The target was a fibronectin type-III domain of human usherin. The site, bound in the models by an antibody Fv, comprised a stretch of β-sheet and its adjoining loops.

Target sequence: APQEVQPPVAKSLPSSLLLSWNPPKKANGIITQYCLYMDGRLIYSGSEENYIVTDLAVFTPHQFLLSACTHVGCTNSSWVLLYTAQLPPE

Starting design: VH: QITLKESGPTLVKPTQTLTLTCTFSGFSLDDNNIKVSWIRQPPGKALEWLASINYDGRTWNNPSLKSRLTVTKDTSKNQVVLTMTNMDPVDTATYYCAREVRDGPWFIPFDIWGQGTLVTVSS VL: DIQMTQSPSSLSTSVGDRVTITCRASQDIFDLLAWYQQKPGKAPKLLIYAADNLQSGVASRFSGSGSGTDFTFTISSLQPEDVATYFCQQSLRRPYTFGQGTKLEIK

Folding the sequences together gives this model.
């Protein structure tokens, strides 16, 4: 199973989060998939190392967790809190 | 100093298999922030991404060429190898290897390129 | 696949002039767009990533802007060494795709 899975990081927009993550430094095999959870719900499963969430409320926190899997098993990152951006001032 | 250099044959006959080697220095493909990619440019035409390879050996191939492309690596030699089967004159192009580096939430596409090697496919 | 269309296909202007090149994506790519310079016989050189971030070691006369589907590349004051072909590239998802290029010449 992978070791030292890090949570995603984001570029914050007012209604979107552009999420990305590093592969684990210790994959212990070929990574077969990533699963990304937002506020406890699975929102992405696949092999890419990024995901974009749209249609979010401005300046609003969301909790994210990344799971990385090999053929042996999966390992979760810690949760991270990421905010959408504020709107520019008028 | 970071460098990449492509090597291999410059003339290939139709139907033959092309094998190109990218030799690089100044970085390691053991770095989980780095991918090495192959990109080609037919004379006078746009660049075309061919494939990428990751630190764990995972590859991504352009779907339009997927069955023709194989990318492998030898991390101890700082080399990445492209194999492309069933070459055709339309595959005549300059072939580049290039580095992708991830830096935080930013994705830097191809920040350092090799000088390129022209491969001509003709009988 | 995401198609990238550049305008104009070629441009001829004078040293010191402001140069503007545009790039349109066939779908929303947010700000995940790069600009490259390619001189004849040479490999491309990355100038700008994520629409408006200047790559280290690149002259400050180069800049980019835009988001979504419409992007602009600007040279504030054209220099003789800027004669080249310029390409945009989307970095949202594979296969990564490039514009057809804009050939820039000096009158």
């Amino acid at each position: 199973a992978p070791q030292e899975v890090q949570p995603p990081v984001a570029k914050s927009l007012p209604s979107s989060l552009l999420l990305s993550w590093n592969p684990p430094k210790k994959a212990n095999g070929i990574i077969t998939q990533y699963c990304l959870y937002m506020d406890g719900r699975l929102i992405y499963s696949g092999s890419e190392e990024n995901y974009i969430v749209t249609d979010l409320a401005v300046f609003t926190p969301h909790q994210f967790l990344l799971s990385a899997c090999t053929h042996v098993g999966c390992t979760n990152s810690s949760w991270v809190l990421l905010y959408t951006a504020q709107l520019p001032p008028e | 100093q970071i460098t990449l250099k492509e090597s291999g044959p410059t003339l290939v006959k139709p139907t033959q298999t092309l094998t190109l080697t990218c030799t690089f220095s100044g970085f390691s493909l053991d770095d989980n922030n780095i991918k090495v990619s192959w990109i080609r440019q037919p004379p006078g035409k746009a660049l075309e991404w061919l494939a990428s390879i990751n630190y764990d050996g995972r590859t991504w191939n352009n779907p339009s060429l997927k069955s023709r492309l194989t990318v492998t690596k030898d991390t101890s030699k700082n080399q990445v190898v492209l194999t492309m089967t069933n070459m055709d004159p339309v595959d005549t192009a300059t072939y580049y290897c290039a580095r992708e580096v991830r830096d935080g939430p930013w994705f830097i596409p191809f920040d350092i390129w090799g000088q390129g090697t022209l491969v001509t496919v003709s009988s | 696949d995401i198609q990238m269309t550049q305008s104009p296909s070629s441009l001829s202007t004078s040293v010191g002039d402001r140069v503007t090149i545009t790039c349109r994506a066939s779908q929303d790519i947010f700000d995940l767009l790069a600009w490259y310079q390619q001189k004849p016989g040479k490999a491309p050189k990355l100038l700008i990533y994520a629409a408006d971030n200047l790559q280290s070691g690149v002259a400050s006369r180069f800049s980019g802007s835009g988001s979504g589907t419409d992007f602009t590349f600007t040279i504030s004051s054209l220099q003789p060494e800027d004669v080249a072909t310029y390409f945009c590239q989307q970095s949202l998802r594979r296969p990564y795709t490039f514009g057809q290029g804009t050939k820039l010449e000096i009158k």

Residues were numbered sequentially along each chain rather than by an antibody convention, and those of the binder are marked heavy or light. Every structure described here, and every gain, loss or absence of effect, was computed rather than measured.

In the starting complex, heavy K35, light R94 and light D31 formed salt bridges with target E49, E48 and K11, respectively. Light F30, L32 and L92 covered a largely nonpolar patch around target L18 and I52, while heavy P105 and W106 lay against target A10 and K11. Heavy N32, N33, Y55 and R102 followed the target segment from S20 to K25. Heavy N54 hydrogen-bonded to target E49, and heavy R58 to target S47 and the backbone of I31. This Fv was the initial working design, and each variant was made from, and compared with, the working design of the moment.

Heavy N32Y left predicted binding essentially unchanged and was not kept. The asparagine, in CDR-H1, had hydrogen-bonded to the backbone of target P23 and rested against K25. Tyrosine lay across target N22, P23 and K25 without that bond, and heavy N33 and N54 lost their hydrogen bonds to target N22 and E49. Broader packing may have just offset the polar losses.

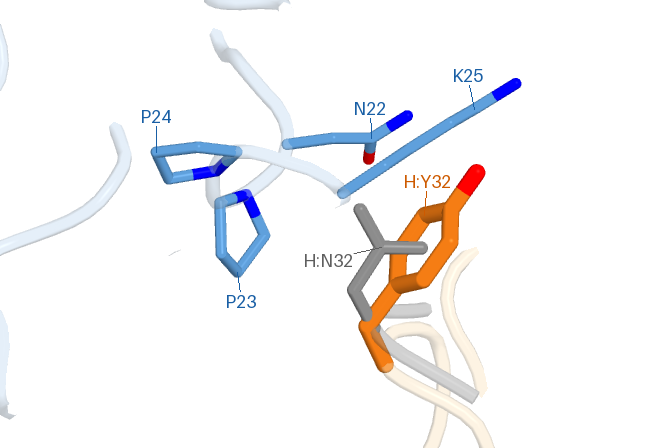
Heavy N32Y is shown with the old side chain in gray, the new one in orange and target N22, P23, P24 and K25 in blue. In every panel, a dashed line is a polar contact in that particular model; the text counts only contacts that most of the models share.

Light R94S was predicted to weaken binding and was set aside. The CDR-L3 arginine had paired with target E48, whereas the serine variant could not be placed reliably on the target. A short, neutral side chain probably offered neither the reach nor the charge to engage that carboxylate.

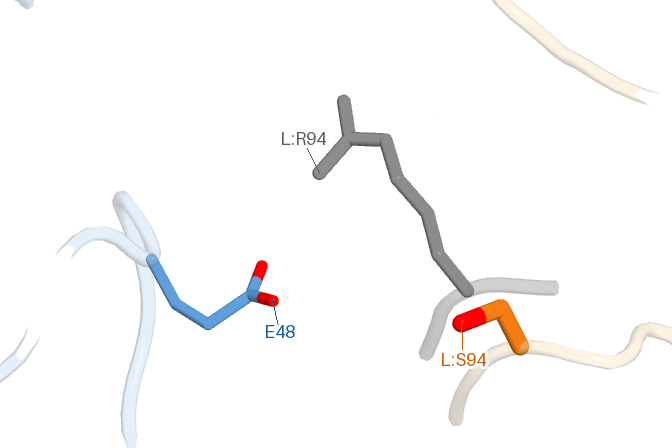
Light R94S is shown beside target E48.

Together, heavy K35Q, light D31S and light L32W weakened predicted binding, and none was retained. They removed the charges paired with target E49 and K11 and put a bulky indole where leucine had met target L18. The resulting complex was too uncertain to interpret, and the cost could not be divided among the changes.

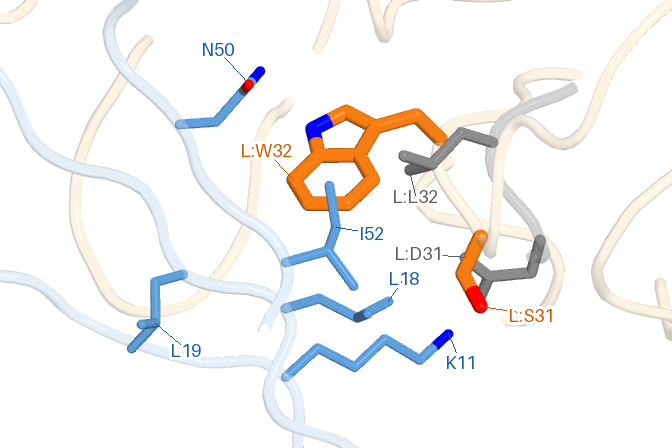
Light L32W and D31S are shown near target K11, L18 and I52.

Heavy D56N was predicted to strengthen binding and entered the working design. The CDR-H2 aspartate had only grazed target I30 and I31, and the asparagine only grazed A27, while heavy P105 lost its contact with target A10. These contacts did not explain the gain. One possibility was that a neutral amide cost less than a carboxylate to shield from water beside this uncharged stretch of loop.

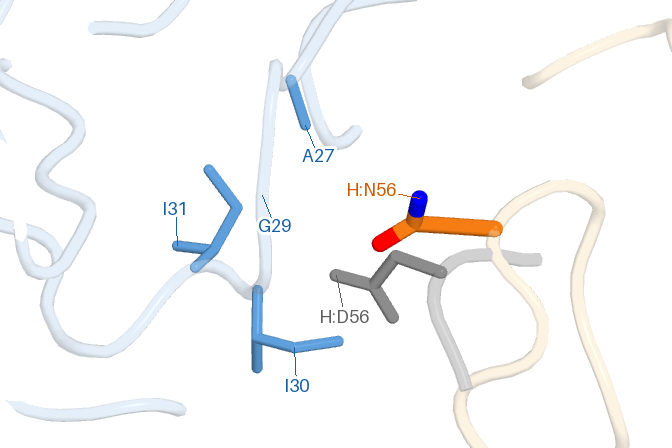
Heavy D56N is shown with target A27, G29, I30 and I31.

A variant carrying heavy N32S, N54S and R58V was predicted to bind more weakly and was dropped. Heavy S32 barely reached target P23, giving up the asparagine's backbone hydrogen bond and its packing against target K25. Heavy N54 and R58 had made only marginal contacts in the working design, and their replacements made no lasting ones. Shortening all three side chains may have left this edge of the interface underfilled.

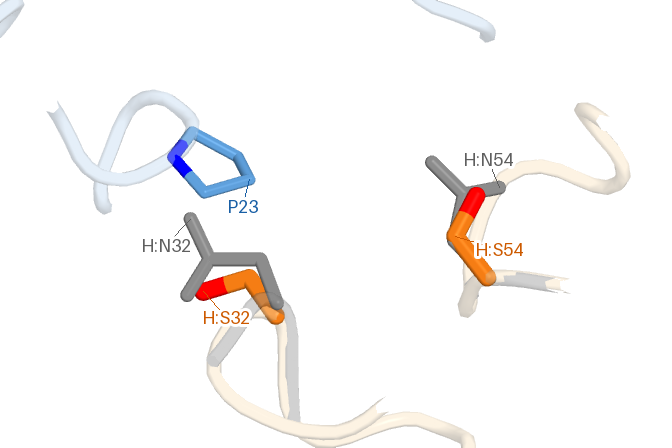
Heavy N32S and N54S are shown near target P23, with the old binder superimposed on the new pose.

Heavy N54F was predicted to weaken binding greatly, so the asparagine stayed. It had sat at the margin of target P23 and E49, and with phenylalanine no dependable binding geometry emerged. A large nonpolar ring plausibly crowded the polar surroundings of the salt bridge between heavy K35 and target E49.

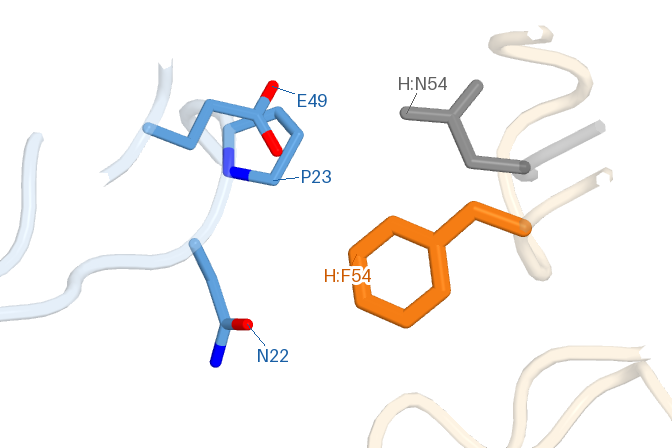
Heavy N54F is shown with target N22, P23 and E49.

The combination of heavy R58W, heavy W106I and light L92R strengthened predicted binding, and all three changes were carried forward. Where heavy R58 had merely brushed target S47, tryptophan lay against I30, T32 and S47. Heavy I106 touched target K11 less than its predecessor had, and light R92 preserved the packing against target I52, as the aliphatic stem of an arginine can. Heavy R102 and P105 also gained contacts with target W21 and A10. The new indole surface was an attractive explanation, but no variant isolated it.

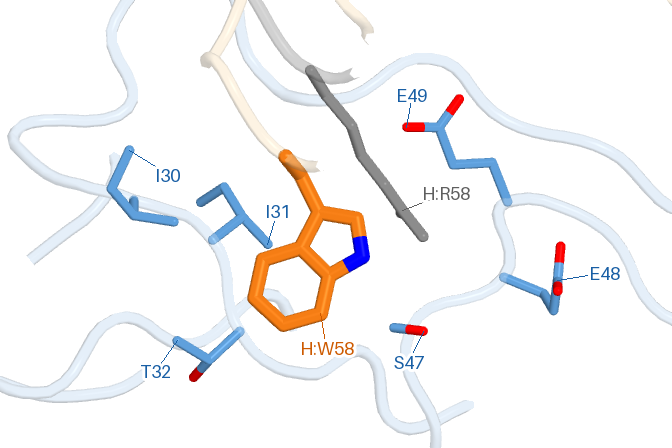
Heavy R58W is shown among target I30, T32, S47 and their neighbors.

With heavy K35R, predicted binding weakened sharply, and the change was discarded. The CDR-H1 lysine had formed a salt bridge with target E49, but the arginine variant gave no trustworthy complex. Because the charge was conserved, the result suggested that this position also selected for shape, accommodating a compact ammonium group better than a longer side chain with a broad guanidinium tip.

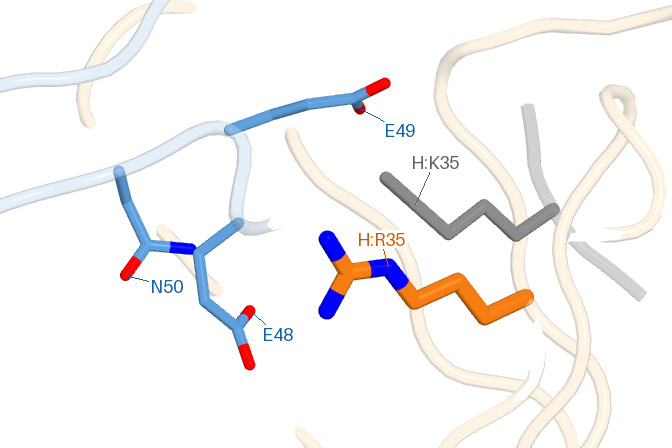
Heavy K35R is shown with target E48, E49 and N50.

Heavy Y55S was predicted to strengthen binding and joined the working design. The CDR-H2 tyrosine had covered target P23, P24 and K25 and hydrogen-bonded to the P24 backbone, whereas serine scarcely touched P23. However, heavy N32 gained packing against target P23, and heavy N56 against target I31, although heavy P105 lost contact with target V9. Removing the ring may have let its neighbors settle closer to the target loop, a benefit that could outweigh the ring's own contacts.

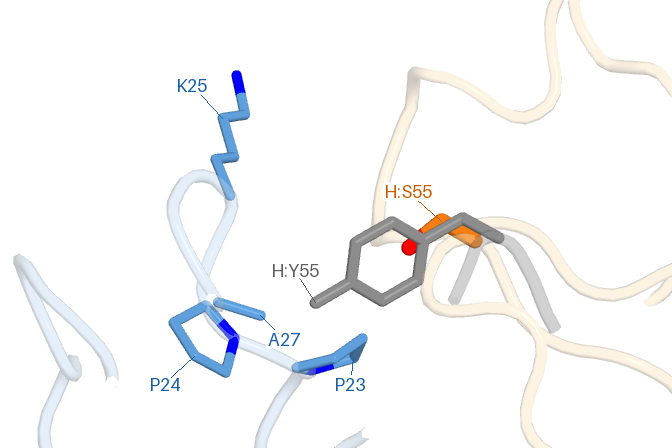
Heavy Y55S is shown beside target P23, P24, K25 and A27.

Light Q55E had no appreciable effect on predicted binding and was not adopted. Neither side chain at this CDR-L2 position made a persistent contact with the target, so the added charge was probably too remote to matter. Light L32 gained a contact with target L18, without evident benefit.

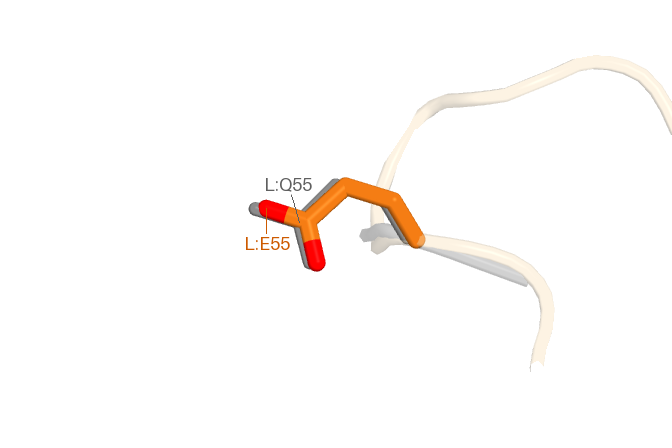
Light Q55E is shown with no target residue near enough to be drawn.

Heavy S55T was predicted to be neutral, and serine remained. Both residues made only glancing contact with target P23. The position apparently had room for an extra methyl group but offered it little to pack against.

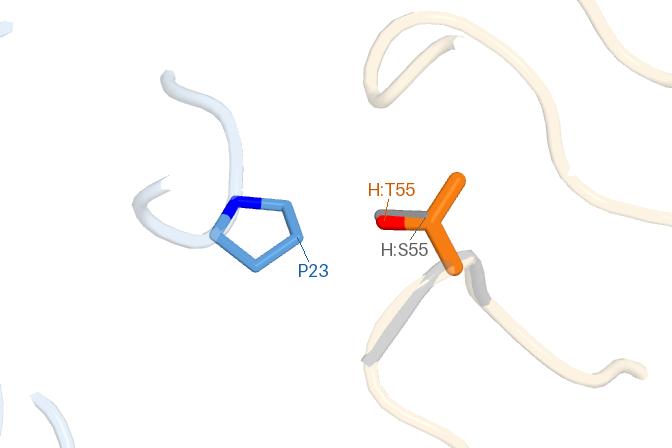
Heavy S55T is shown next to target P23.

Introducing heavy K35N, N54M and I106W together was predicted to weaken binding severely, and the working design stood. Heavy K35 and N54 had both engaged target E49, by a salt bridge and a hydrogen bond, and heavy I106 had rested against target K11. The variant's own contacts could not be established. Losing both polar partners of E49 was a likely cause, consistent with the earlier changes at those positions, though a contribution from the restored tryptophan could not be excluded.

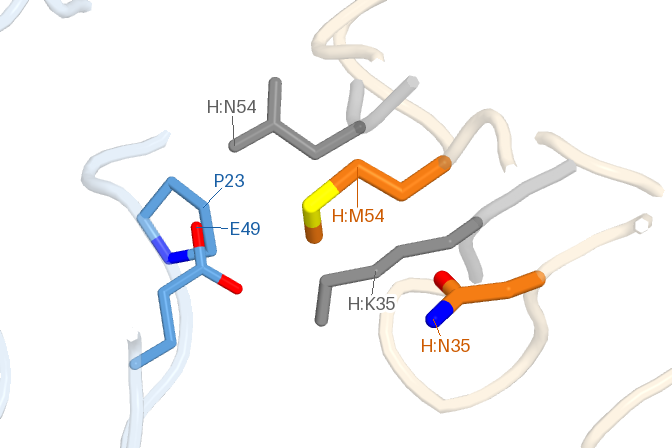
Heavy N54M and K35N are shown with target P23 and E49.

Predicted binding stayed about level with light L32I, which was not taken up. The CDR-L1 leucine had lightly touched target I52, and isoleucine leaned on target L18 instead. The two isomers seemed to serve this nonpolar patch equally well.

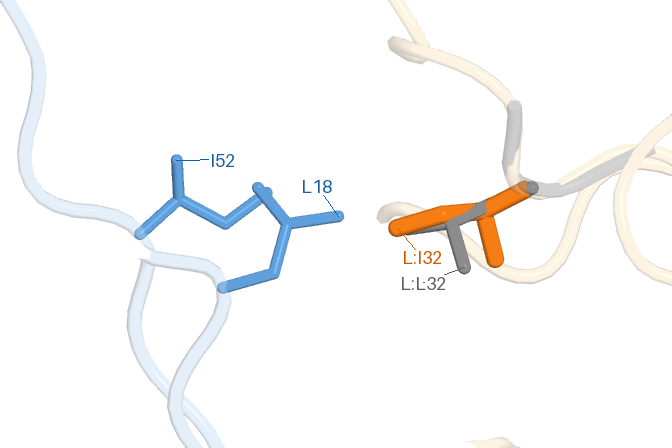
Light L32I is shown with target L18 and I52.

Heavy N32Y, heavy N56D and light D31K, made together, were predicted to weaken binding greatly and were rejected. Heavy N56 had packed against target P23, I30 and I31 and hydrogen-bonded to the backbone of G29 and I31, but aspartate only skimmed P24 and K25. Light K31 lost the salt bridge to target K11, whose charge it now shared. Heavy Y32 kept the bond to the target P23 backbone but lost the one to N22. The binder also shifted, moving heavy W58 from target I30 and T32 toward P23, A27 and I31 and breaking the bond between heavy N54 and target E49. Since heavy N32Y alone had been neutral in the starting design, the two changes of charge were the likelier causes.

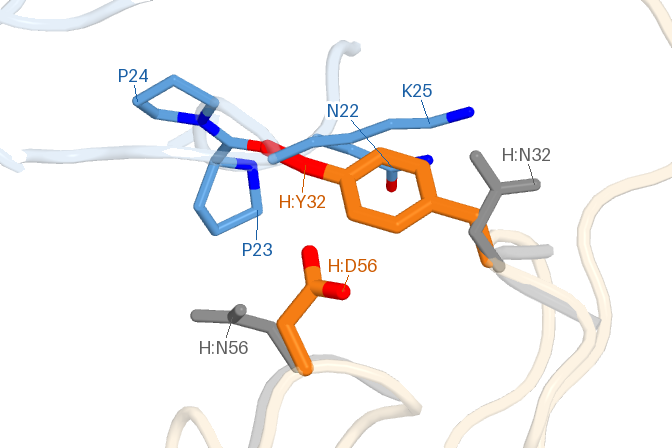
Heavy N32Y and N56D are shown near target N22, P23, P24 and K25, with the old binder superimposed on the new pose.

Light R94N was predicted to weaken binding, and arginine was retained. Asparagine still hydrogen-bonded to target E48, and heavy W60 added a hydrogen bond to the same residue, yet these apparently did not replace the salt bridge. Taken with light R94S, the result pointed to a preference for a long, positively charged side chain.

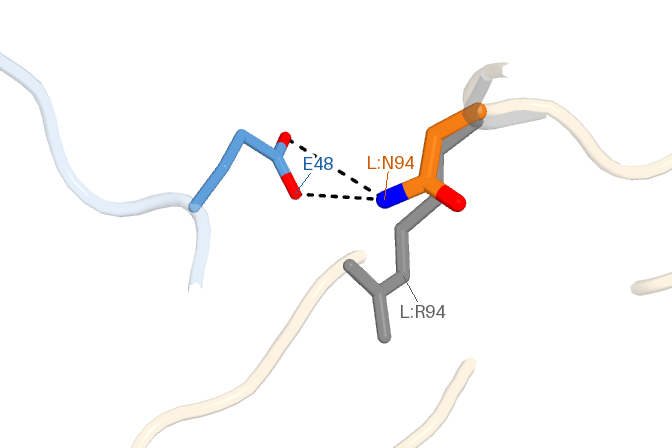
Light R94N is shown beside target E48.

The best design overall carried heavy Y55S, D56N, R58W and W106I together with light L92R. It was predicted to bind far more strongly than the starting design, and its interface was modelled with confidence.

Final design: VH: QITLKESGPTLVKPTQTLTLTCTFSGFSLDDNNIKVSWIRQPPGKALEWLASINSNGWTWNNPSLKSRLTVTKDTSKNQVVLTMTNMDPVDTATYYCAREVRDGPIFIPFDIWGQGTLVTVSS VL: DIQMTQSPSSLSTSVGDRVTITCRASQDIFDLLAWYQQKPGKAPKLLIYAADNLQSGVASRFSGSGSGTDFTFTISSLQPEDVATYFCQQSRRRPYTFGQGTKLEIK

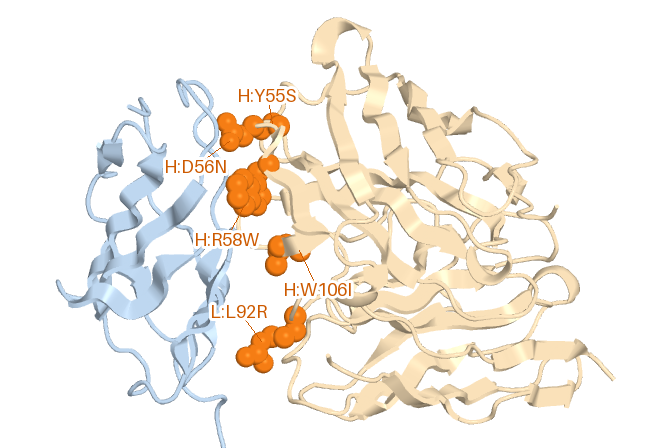
The whole final complex is shown with the target in pale blue, the binder in pale orange and the side chains that differ from the start as orange spheres.

The predictions favored a binder that matched the site's charges, with lysine at heavy 35 and a small polar asparagine at heavy 54 for target E49, arginine at light 94 for target E48, and aspartate at light 31 for target K11, although that aspartate was changed only in combinations. Along the target loop from P23 to I31, they favored a small residue, serine or threonine, at heavy 55 and a neutral amide able to bond to the backbone at heavy 56. Tryptophan at heavy 58, isoleucine at heavy 106 and arginine at light 92 were favored as a set. Heavy N32, N33 and R102 supplied hydrogen bonds around target N22, and light F30 covered target L18 and I52, though of these only heavy N32 was varied. The changes to avoid, by these predictions, were removing or reversing the paired charges, substituting even arginine at heavy 35, placing bulk at heavy 54 or 55, returning a carboxylate to heavy 56, and shortening heavy 32, 54 and 58 together.